# Reviewing nanobody replacements against profilin

The target was profilin, a small actin-binding protein, here from an insect of the Endopterygota. The site combined a largely hydrophobic strand with neighbouring helices and loops. The binder was a 121-residue nanobody, numbered sequentially along its chain. Every structure and binding outcome below was computed, not measured.

Target sequence: MKQFLGLKVTKEELAKIVQGFDNQDILTSGGVTLAGSRYIYLSGTDRVIRAKLGKFGVHCMKTQQAVVVSLYEDPIQPQQAASVVEKLGDYLITCGY

Starting binder: EVQLVESGGGLVQPGGSLRLSCAASGRTSGIAVVGWFRQAPGKGRELVASINIRSGSTYYPDSVEGRFTISRDNAKRMVYLQMNSLRAEDTAVYYCAALAPVPGGVFLSYWGQGTQVTVSS

Modelled complex:
């Protein structure tokens, strides 16, 4: 029941994630908000943002033309979630996104 | 939103074949990429096939290249994974996943709940 389905993510929430790749302070100070839930920022690079709230995690990956946002739930470990999202994101890049 | 349901898993002998199906429902017109992942006990999820929904272009890791084939039927909103020459190490829960856009240049990932494949003599 706690799936990715039915996620009501707002345009403002997504814009902050996108901005957070260029200005990390937005996310380190305010967290990552997605569908009204505020996830605690864990780590990030210029291409990857990770955050967590309880058993739920958010992994964001930047491509050339898009950002991929994935919500995952325990028992998936952060490294496992990162590998999965990055492989899909890499394929999206080869598709011209 | 997008909902994914896998089917077609089961018990099969080594060397056998099985076809998995991933049915997509909801707002599916924007799905860009679908991938099949598997997770064996004690291991992480690994990608075994992906397909660009519009172009039909595919990708396979070396471990399944030549044995697995991903395909699509866009009219039926279905993605399939044909698995041939199955081995014991292919035993896992298989998940389909899709990337679909939302406003603002962002893609969200969607996951099914998985289907069990067991390869055993």
């Amino acid at each position: 029941m706690k799936q990715f389905l039915g996620l009501k993510v707002t345009k403002e929430e997504l814009a902050k994630i996108v901005q957070g790749f260029d200005n990390q302070d937005i996310l380190t100070s305010g967290g990552v908000t997605l569908a009204g839930s505020r996830y605690i920022y864990l780590s990030g690079t210029d291409r990857v943002i990770r955050a967590k709230l309880g058993k739920f995690g958010v992994h964001c990956m930047k491509t050339q033309q898009a950002v991929v946002v994935s919500l995952y739930e325990d028992p998936i470990q952060p490294q496992q979630a990162a590998s999965v999202v990055e492989k899909l994101g890499d394929y999206l890049i080869t598709c011209g996104y | 939103e997008v909902q994914l349901v896998e089917s077609g898993g089961g018990l099969v002998q080594p060397g056998g074949s099985l076809r998995l199906s991933c049915a997509a429902s909801g707002r599916t017109s924007g799905i860009a990429v679908v991938g099949w992942f598997r997770q064996a006990p004690g291991k992480g999820r690994e990608l075994v096939a992906s397909i660009n929904i519009r172009s039909g272009s595919t990708y396979y890791p070396d471990s399944v290249e030549g044995r697995f084939t991903i395909s699509r039927d866009n009219a039926k909103r279905m993605v399939y994974l044909q698995m041939n020459s199955l081995r014991a190490e292919d035993t896992a829960v298989y998940y389909c996943a899709a990337l679909a856009p939302v406003p603002g240049g962002v893609f969200l990932s969607y996951w099914g709940q998985g289907t069990q494949v067991t390869v055993s003599s």

Initially, the binder's CDR3 paired with the target strand from Val67 to Ser70, while CDR1, CDR2 and the framework covered the target helix bearing Val84, Leu88, Tyr91 and Leu92. Each design replaced binder residues in the running best, and its replacements were carried forward only where stated.

## Serine 109 to lysine

Ser109, in CDR3, hydrogen-bonded to target Ser70 and the backbone of Val69. The lysine variant showed poorer predicted binding. It could not be placed reliably, perhaps because a long cationic side chain fitted badly beside the strand.

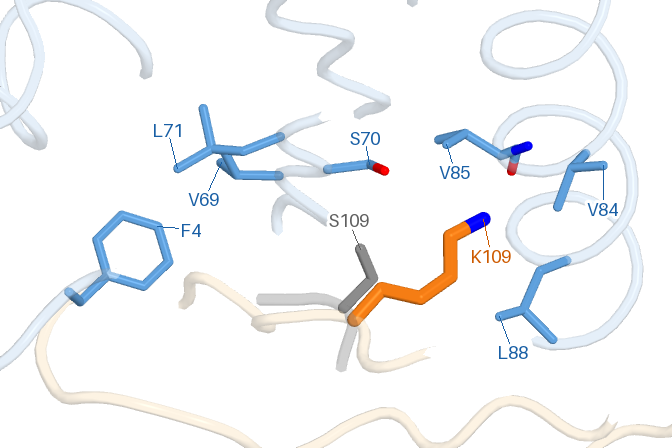
Serine 109 to lysine near target Val69 and Ser70, with the old side chain gray, the new one orange and target residues blue. Dashes in these pictures mark polar contacts in a single prediction; the text follows the consensus of the predictions, so the two can differ.

## Tyrosine 59 to leucine

Tyr59, in CDR2, rested against target Tyr91. The leucine variant's predicted binding far outperformed the running best, and it was kept. Leucine still met Tyr91, and binder Pro103 gained contact with target Lys11. A smaller neighbour may have suited the target's ring better.

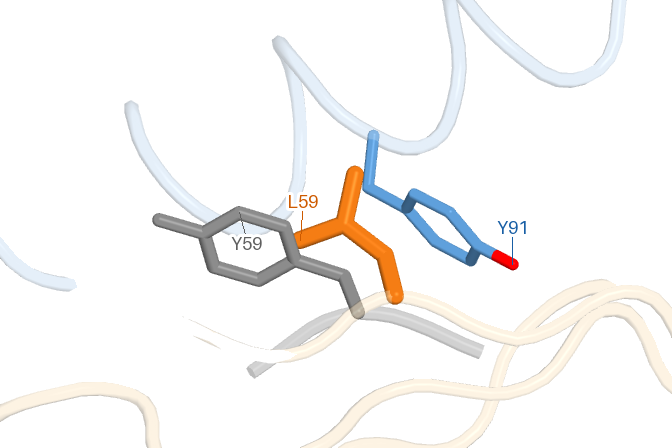
Tyrosine 59 to leucine beside target Tyr91.

## Serine 109 to aspartate

Ser109 still bonded to target Ser70 and the Val69 backbone. Of the two designs, the better predicted binder was the running best. Aspartate kept the Ser70 bond and formed a salt bridge with target Lys2, which apparently did not repay the loss of backbone pairing with Val69.

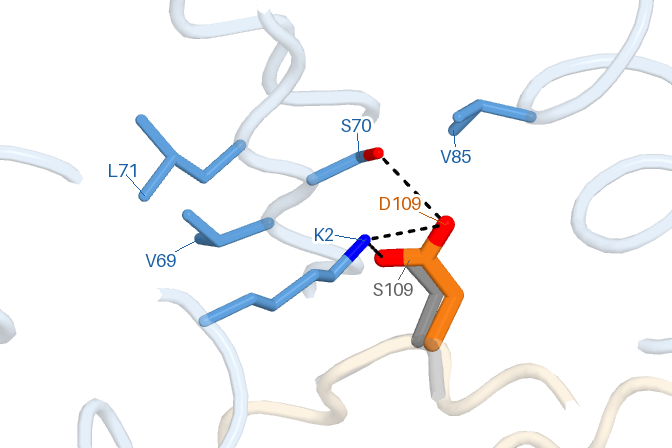
Serine 109 to aspartate near target Lys2, Val69 and Ser70.

## Valine 33 to isoleucine

Val33, in CDR1, touched target Tyr91 and Leu92. The replacement was predicted to weaken binding greatly. Isoleucine held Leu92 but lost Tyr91, suggesting that its extra carbon sat awkwardly in these surroundings.

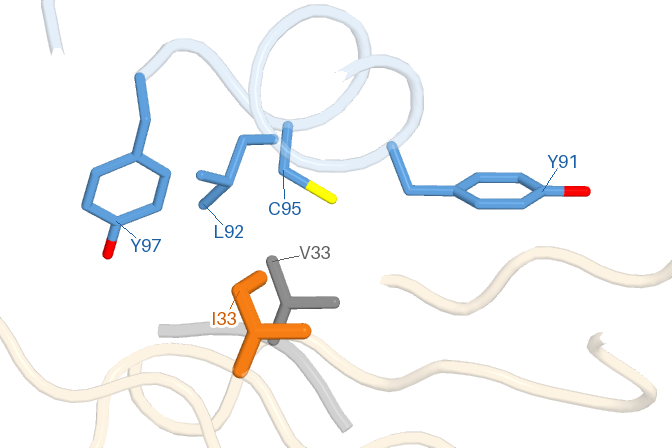
Valine 33 to isoleucine near target Tyr91 and Leu92.

## Glycine 104 to arginine and leucine 108 to isoleucine

In CDR3, Gly104 grazed target Val18, and Leu108 lay against Phe4 and Val69. With both replacements, predicted affinity fell. The binder shifted, arginine only brushed target Lys11, and isoleucine moved to Leu7 and Leu71. Like charges or altered packing could have been responsible.

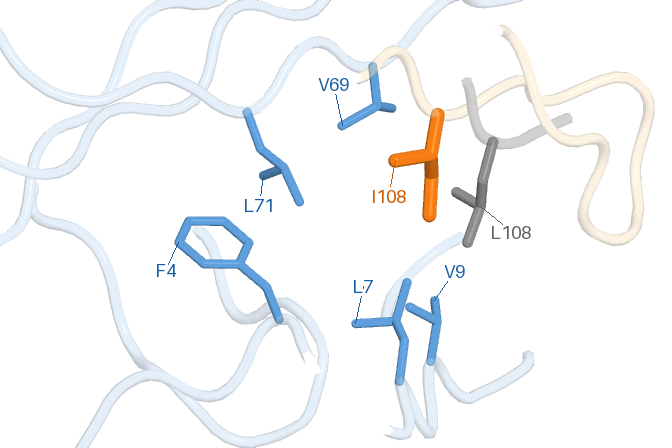
Leucine 108 to isoleucine among target Phe4, Leu7, Val69 and Leu71.

## Glycine 105 to serine and leucine 108 to isoleucine

Gly105, in CDR3, paired with the backbone of target Val67, while Leu108 met Phe4 and Val69. When the pair was introduced, modelled binding declined. Serine kept the pairing, but isoleucine traded Phe4 for Leu7 and the binder shifted again. That recurrence cast suspicion on isoleucine, though it was never tested alone.

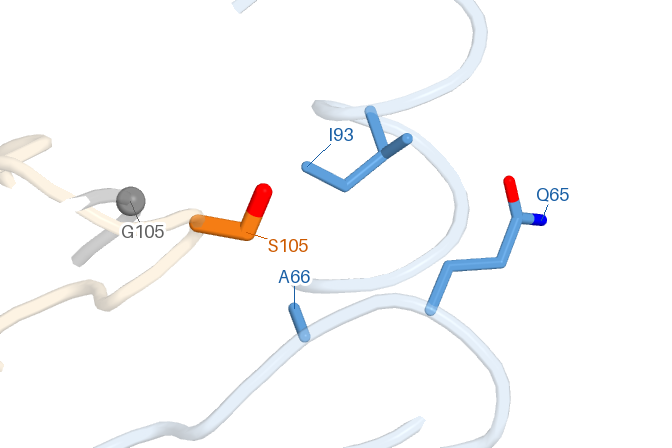
Glycine 105 to serine near target Gln65 and Ala66.

## Glycine 104 to leucine and serine 109 to aspartate

Gly104 hardly reached target Val18, and Ser109 bonded to Val69 and Ser70. This variant showed better predicted binding, and both replacements were carried forward. Leucine settled against target Lys11, Leu14 and Ala15, while aspartate held Ser70 but lost Val69. Since aspartate alone had fared worse, leucine's new hydrophobic contact probably supplied the gain.

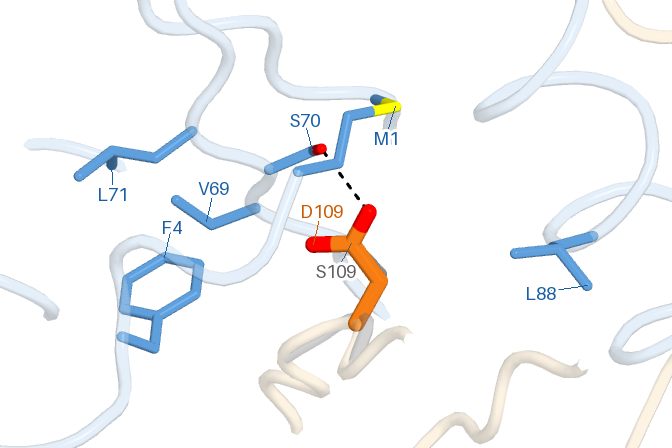
Serine 109 to aspartate near target Val69 and Ser70.

## Valine 33 to isoleucine, with Leu104 and Asp109 present

Val33 still touched target Tyr91 and Leu92. The variant's predicted binding roughly paralleled the running best, so valine stayed. Isoleucine preserved both contacts this time, which may explain why it was tolerated.

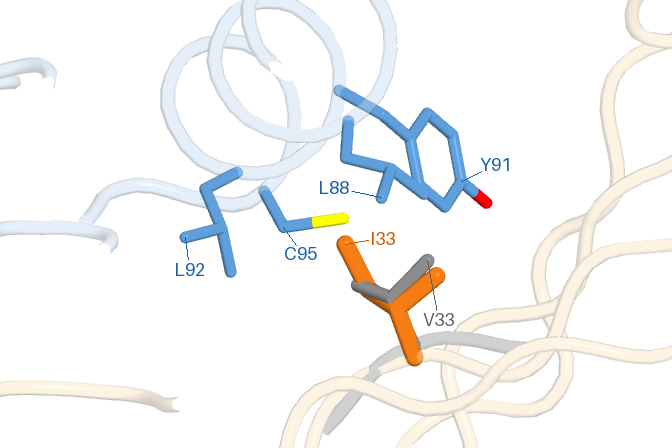
Valine 33 to isoleucine near target Leu88, Tyr91 and Leu92.

## Serine 57 to threonine and leucine 99 to isoleucine

Ser57, in CDR2, made a backbone hydrogen bond to target Tyr91, and Leu99, in CDR3, nestled against Val68, Leu88 and Leu92. The running best was by far the better predicted binder. Threonine made no lasting contact, and isoleucine lost Val68. Branching close to the backbone may have hurt at either position.

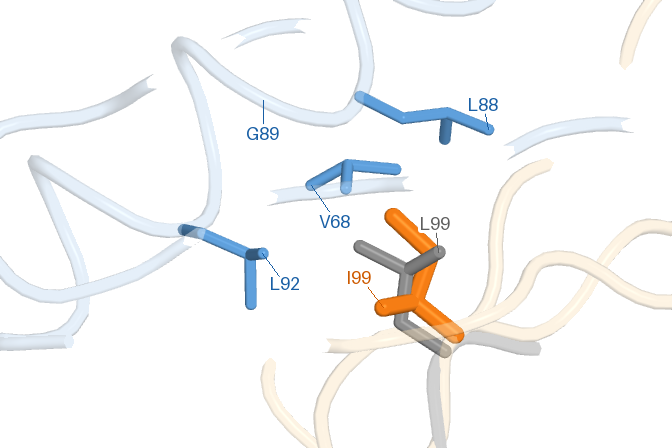
Leucine 99 to isoleucine near target Val68, Leu88 and Leu92.

## Tyrosine 110 to glutamate

Tyr110, in CDR3, leaned on target Phe4. Glutamate was predicted to weaken binding sharply. No dependable complex emerged, plausibly because a charge had replaced an aromatic partner for the target's ring.

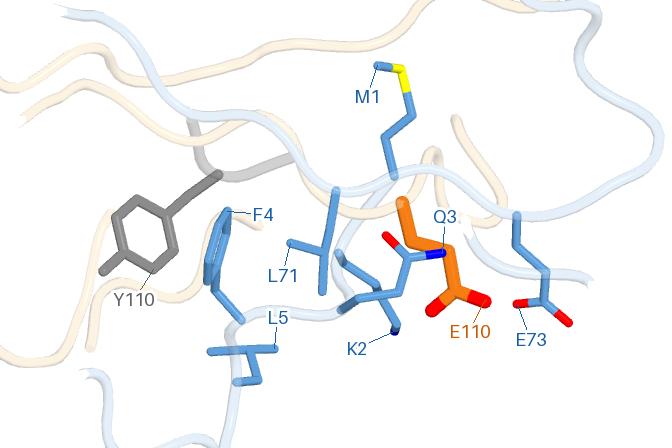
Tyrosine 110 to glutamate near target Phe4, laid onto the earlier design's pose.

## Valine 106 to glycine

Val106, in CDR3, sat among target Leu14, Val67 and Val69. With glycine introduced, predicted affinity fell steeply. The binder's placement became uncertain; removing the side chain probably emptied a hydrophobic pocket and loosened the paired strand.

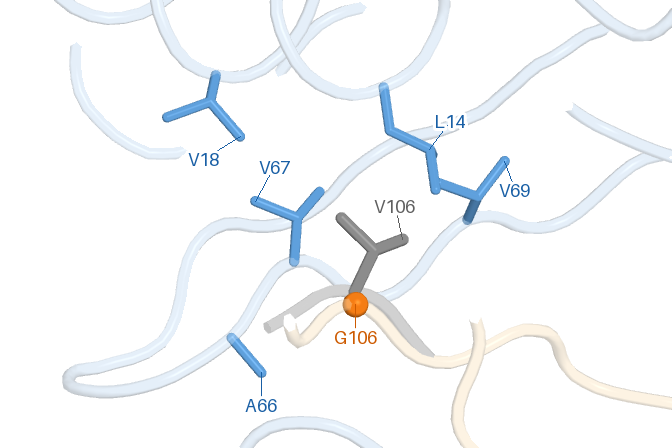
Valine 106 to glycine among target Leu14, Val67 and Val69.

## Isoleucine 51 to valine

Ile51, in CDR2, only skimmed target Tyr91. With valine, modelled binding held about steady, and the replacement was not kept. The contact remained marginal, so the missing carbon presumably mattered little.

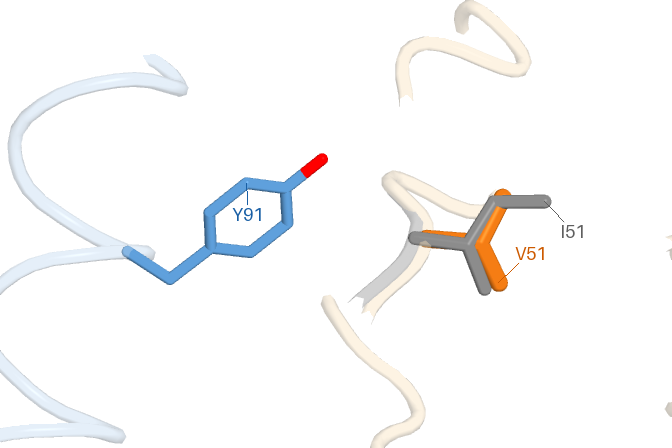
Isoleucine 51 to valine near target Tyr91.

## Isoleucine 51 to arginine and leucine 108 to glutamate

Ile51 lay just within reach of target Tyr91, and Leu108 covered Phe4 and Val69. The variant showed much poorer predicted binding. It found no reliable position on the target. Glutamate may have put charge on a hydrophobic patch, or arginine may have disturbed the nanobody's own packing.

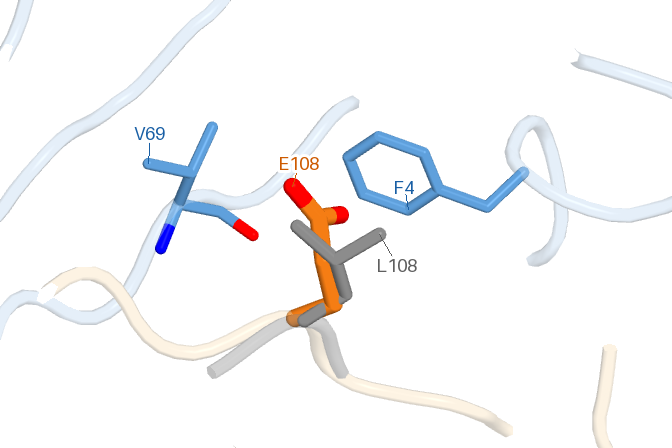
Leucine 108 to glutamate near target Phe4 and Val69, laid onto the earlier design's pose.

## Serine 50 to glutamate

Ser50, in CDR2, touched target Tyr91. The glutamate variant's predicted binding outperformed the running best, and it was carried forward. Glutamate also lay against Tyr91, while binder Asn52 lost its backbone bond to that residue. Attraction to nearby target Lys87 was conceivable, but no salt bridge appeared, and the contacts left the gain unexplained.

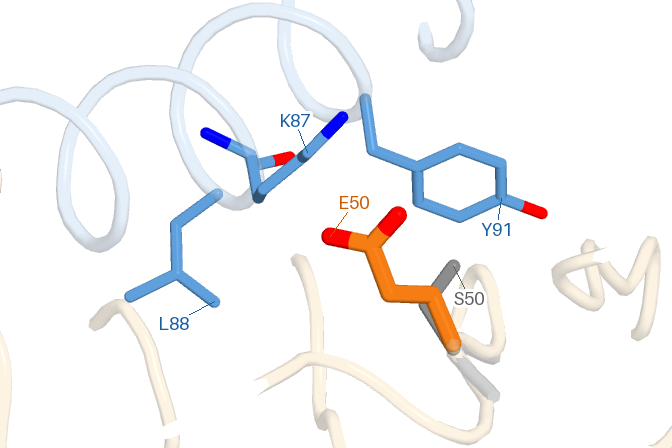
Serine 50 to glutamate near target Lys87 and Tyr91.

## Leucine 59 to glutamine and aspartate 109 to methionine

Leu59 touched target Tyr91, and Asp109 hydrogen-bonded to Ser70. Of the two designs, the running best was predicted to bind better. Glutamine kept Tyr91. Methionine restored the Val69 backbone pairing and reached target Val84, Val85 and Leu88, but gave up the Ser70 bond. That loss may have mattered, although neither replacement was isolated.

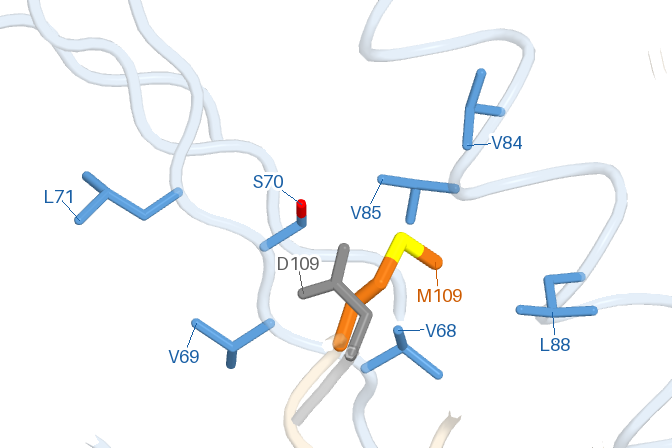
Aspartate 109 to methionine near target Ser70, Val84, Val85 and Leu88.

## Leucine 59 to asparagine

Leu59 again started against target Tyr91. Asparagine was predicted to leave binding about unchanged, so leucine stayed. The contact survived with a polar residue of similar size, suggesting that compactness counted for more here than hydrophobicity.

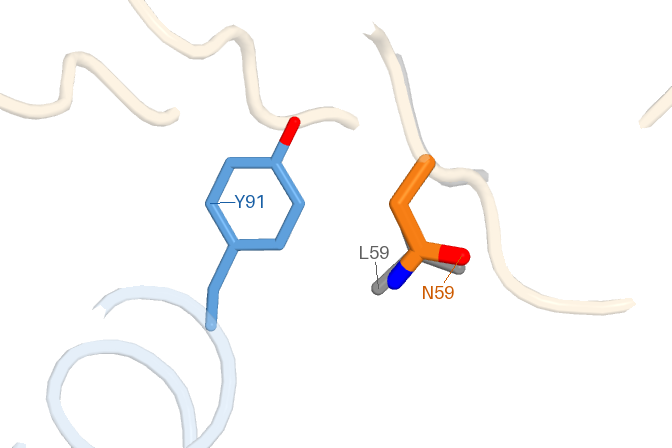
Leucine 59 to asparagine beside target Tyr91.

## Valine 33 to isoleucine, with Glu50 present

Val33 contacted target Tyr91 and Leu92. With isoleucine introduced, predicted affinity rose, and the replacement was kept. Isoleucine held Tyr91 and exchanged Leu92 for Leu88, while binder Asn52 regained its bond to Tyr91. Only Glu50 distinguished this background from the previous attempt, so it may have changed how isoleucine fitted.

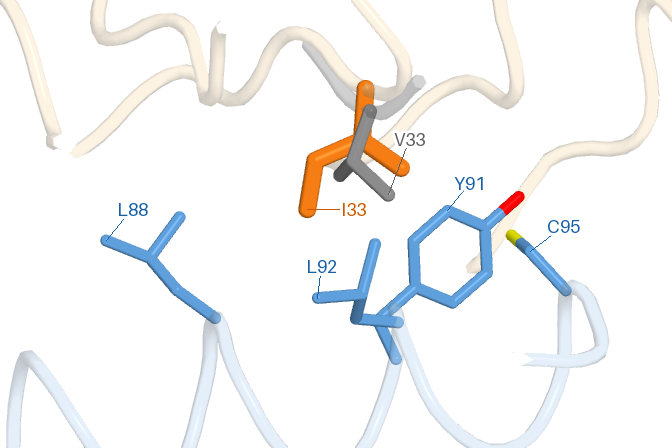
Valine 33 to isoleucine near target Leu88, Tyr91 and Leu92.

## Glycine 105 to valine

Gly105 paired with the backbone of target Val67. When valine was introduced, modelled binding declined severely. The complex could not be modelled reliably. Serine had preserved the pairing, so a bulkier, branched side chain may have crowded the strand edge.

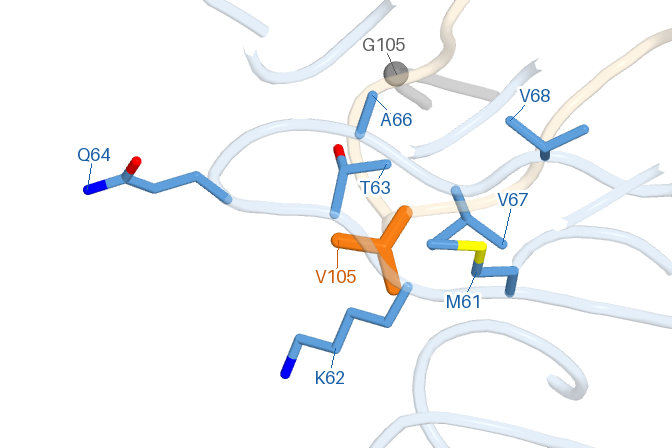
Glycine 105 to valine near target Ala66 and Val67, laid onto the earlier design's pose.

## Proline 103 to valine and valine 106 to isoleucine

Pro103, in CDR3, touched target Lys11 and Leu14, while Val106 met Leu14, Val67 and Val69. The variant showed far poorer predicted binding. Its placement was uncertain; losing proline may have relaxed the loop, or isoleucine may have overfilled the pocket.

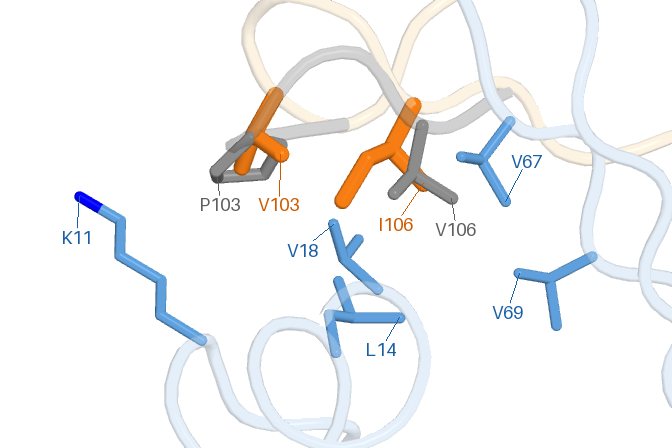
Proline 103 to valine and valine 106 to isoleucine near target Lys11, Leu14, Val67 and Val69.

## The resulting design

The overall best carried valine 33 to isoleucine, serine 50 to glutamate, tyrosine 59 to leucine, glycine 104 to leucine and serine 109 to aspartate. It was predicted to bind far better than the start, with a confidently modelled interface.

Final binder: EVQLVESGGGLVQPGGSLRLSCAASGRTSGIAIVGWFRQAPGKGRELVAEINIRSGSTLYPDSVEGRFTISRDNAKRMVYLQMNSLRAEDTAVYYCAALAPVPLGVFLDYWGQGTQVTVSS

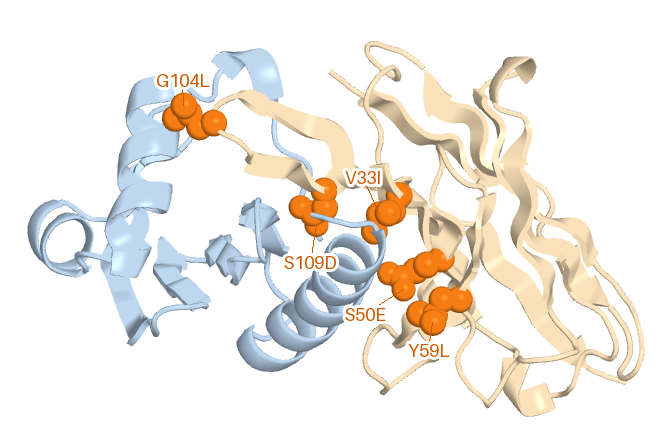
The final complex, with the target pale blue, the binder pale orange and side chains that differ from the start as orange spheres.

## What this target wants from a binder

The predictions favored a CDR3 whose Gly105 and Phe107 paired with the target backbone at Val67 and Val69, flanked by closely fitted hydrophobic residues. On the binder, that meant Leu99 against target Leu88 and Leu92, Pro103 and Leu104 against the Lys11–Ala15 helix, Val106 beside Leu14, Leu108 on Val69, and an aromatic residue at 110. Binder position 109 did best with a short hydrogen-bonding partner for target Ser70.

Around target Tyr91, the predictions favored a compact residue at binder position 59 and glutamate at 50, with Asn52 and Ser57 retained. Isoleucine at 33 helped only once Glu50 was present, so rejected replacements can merit retesting as their neighbours change.

The predictions disfavored valine at binder position 105, glycine at 106, lysine at 109 and glutamate at 110. Isoleucine at 99, 106 or 108, and charge at 51, 104 or 108, also warranted caution, though these were tested only in pairs.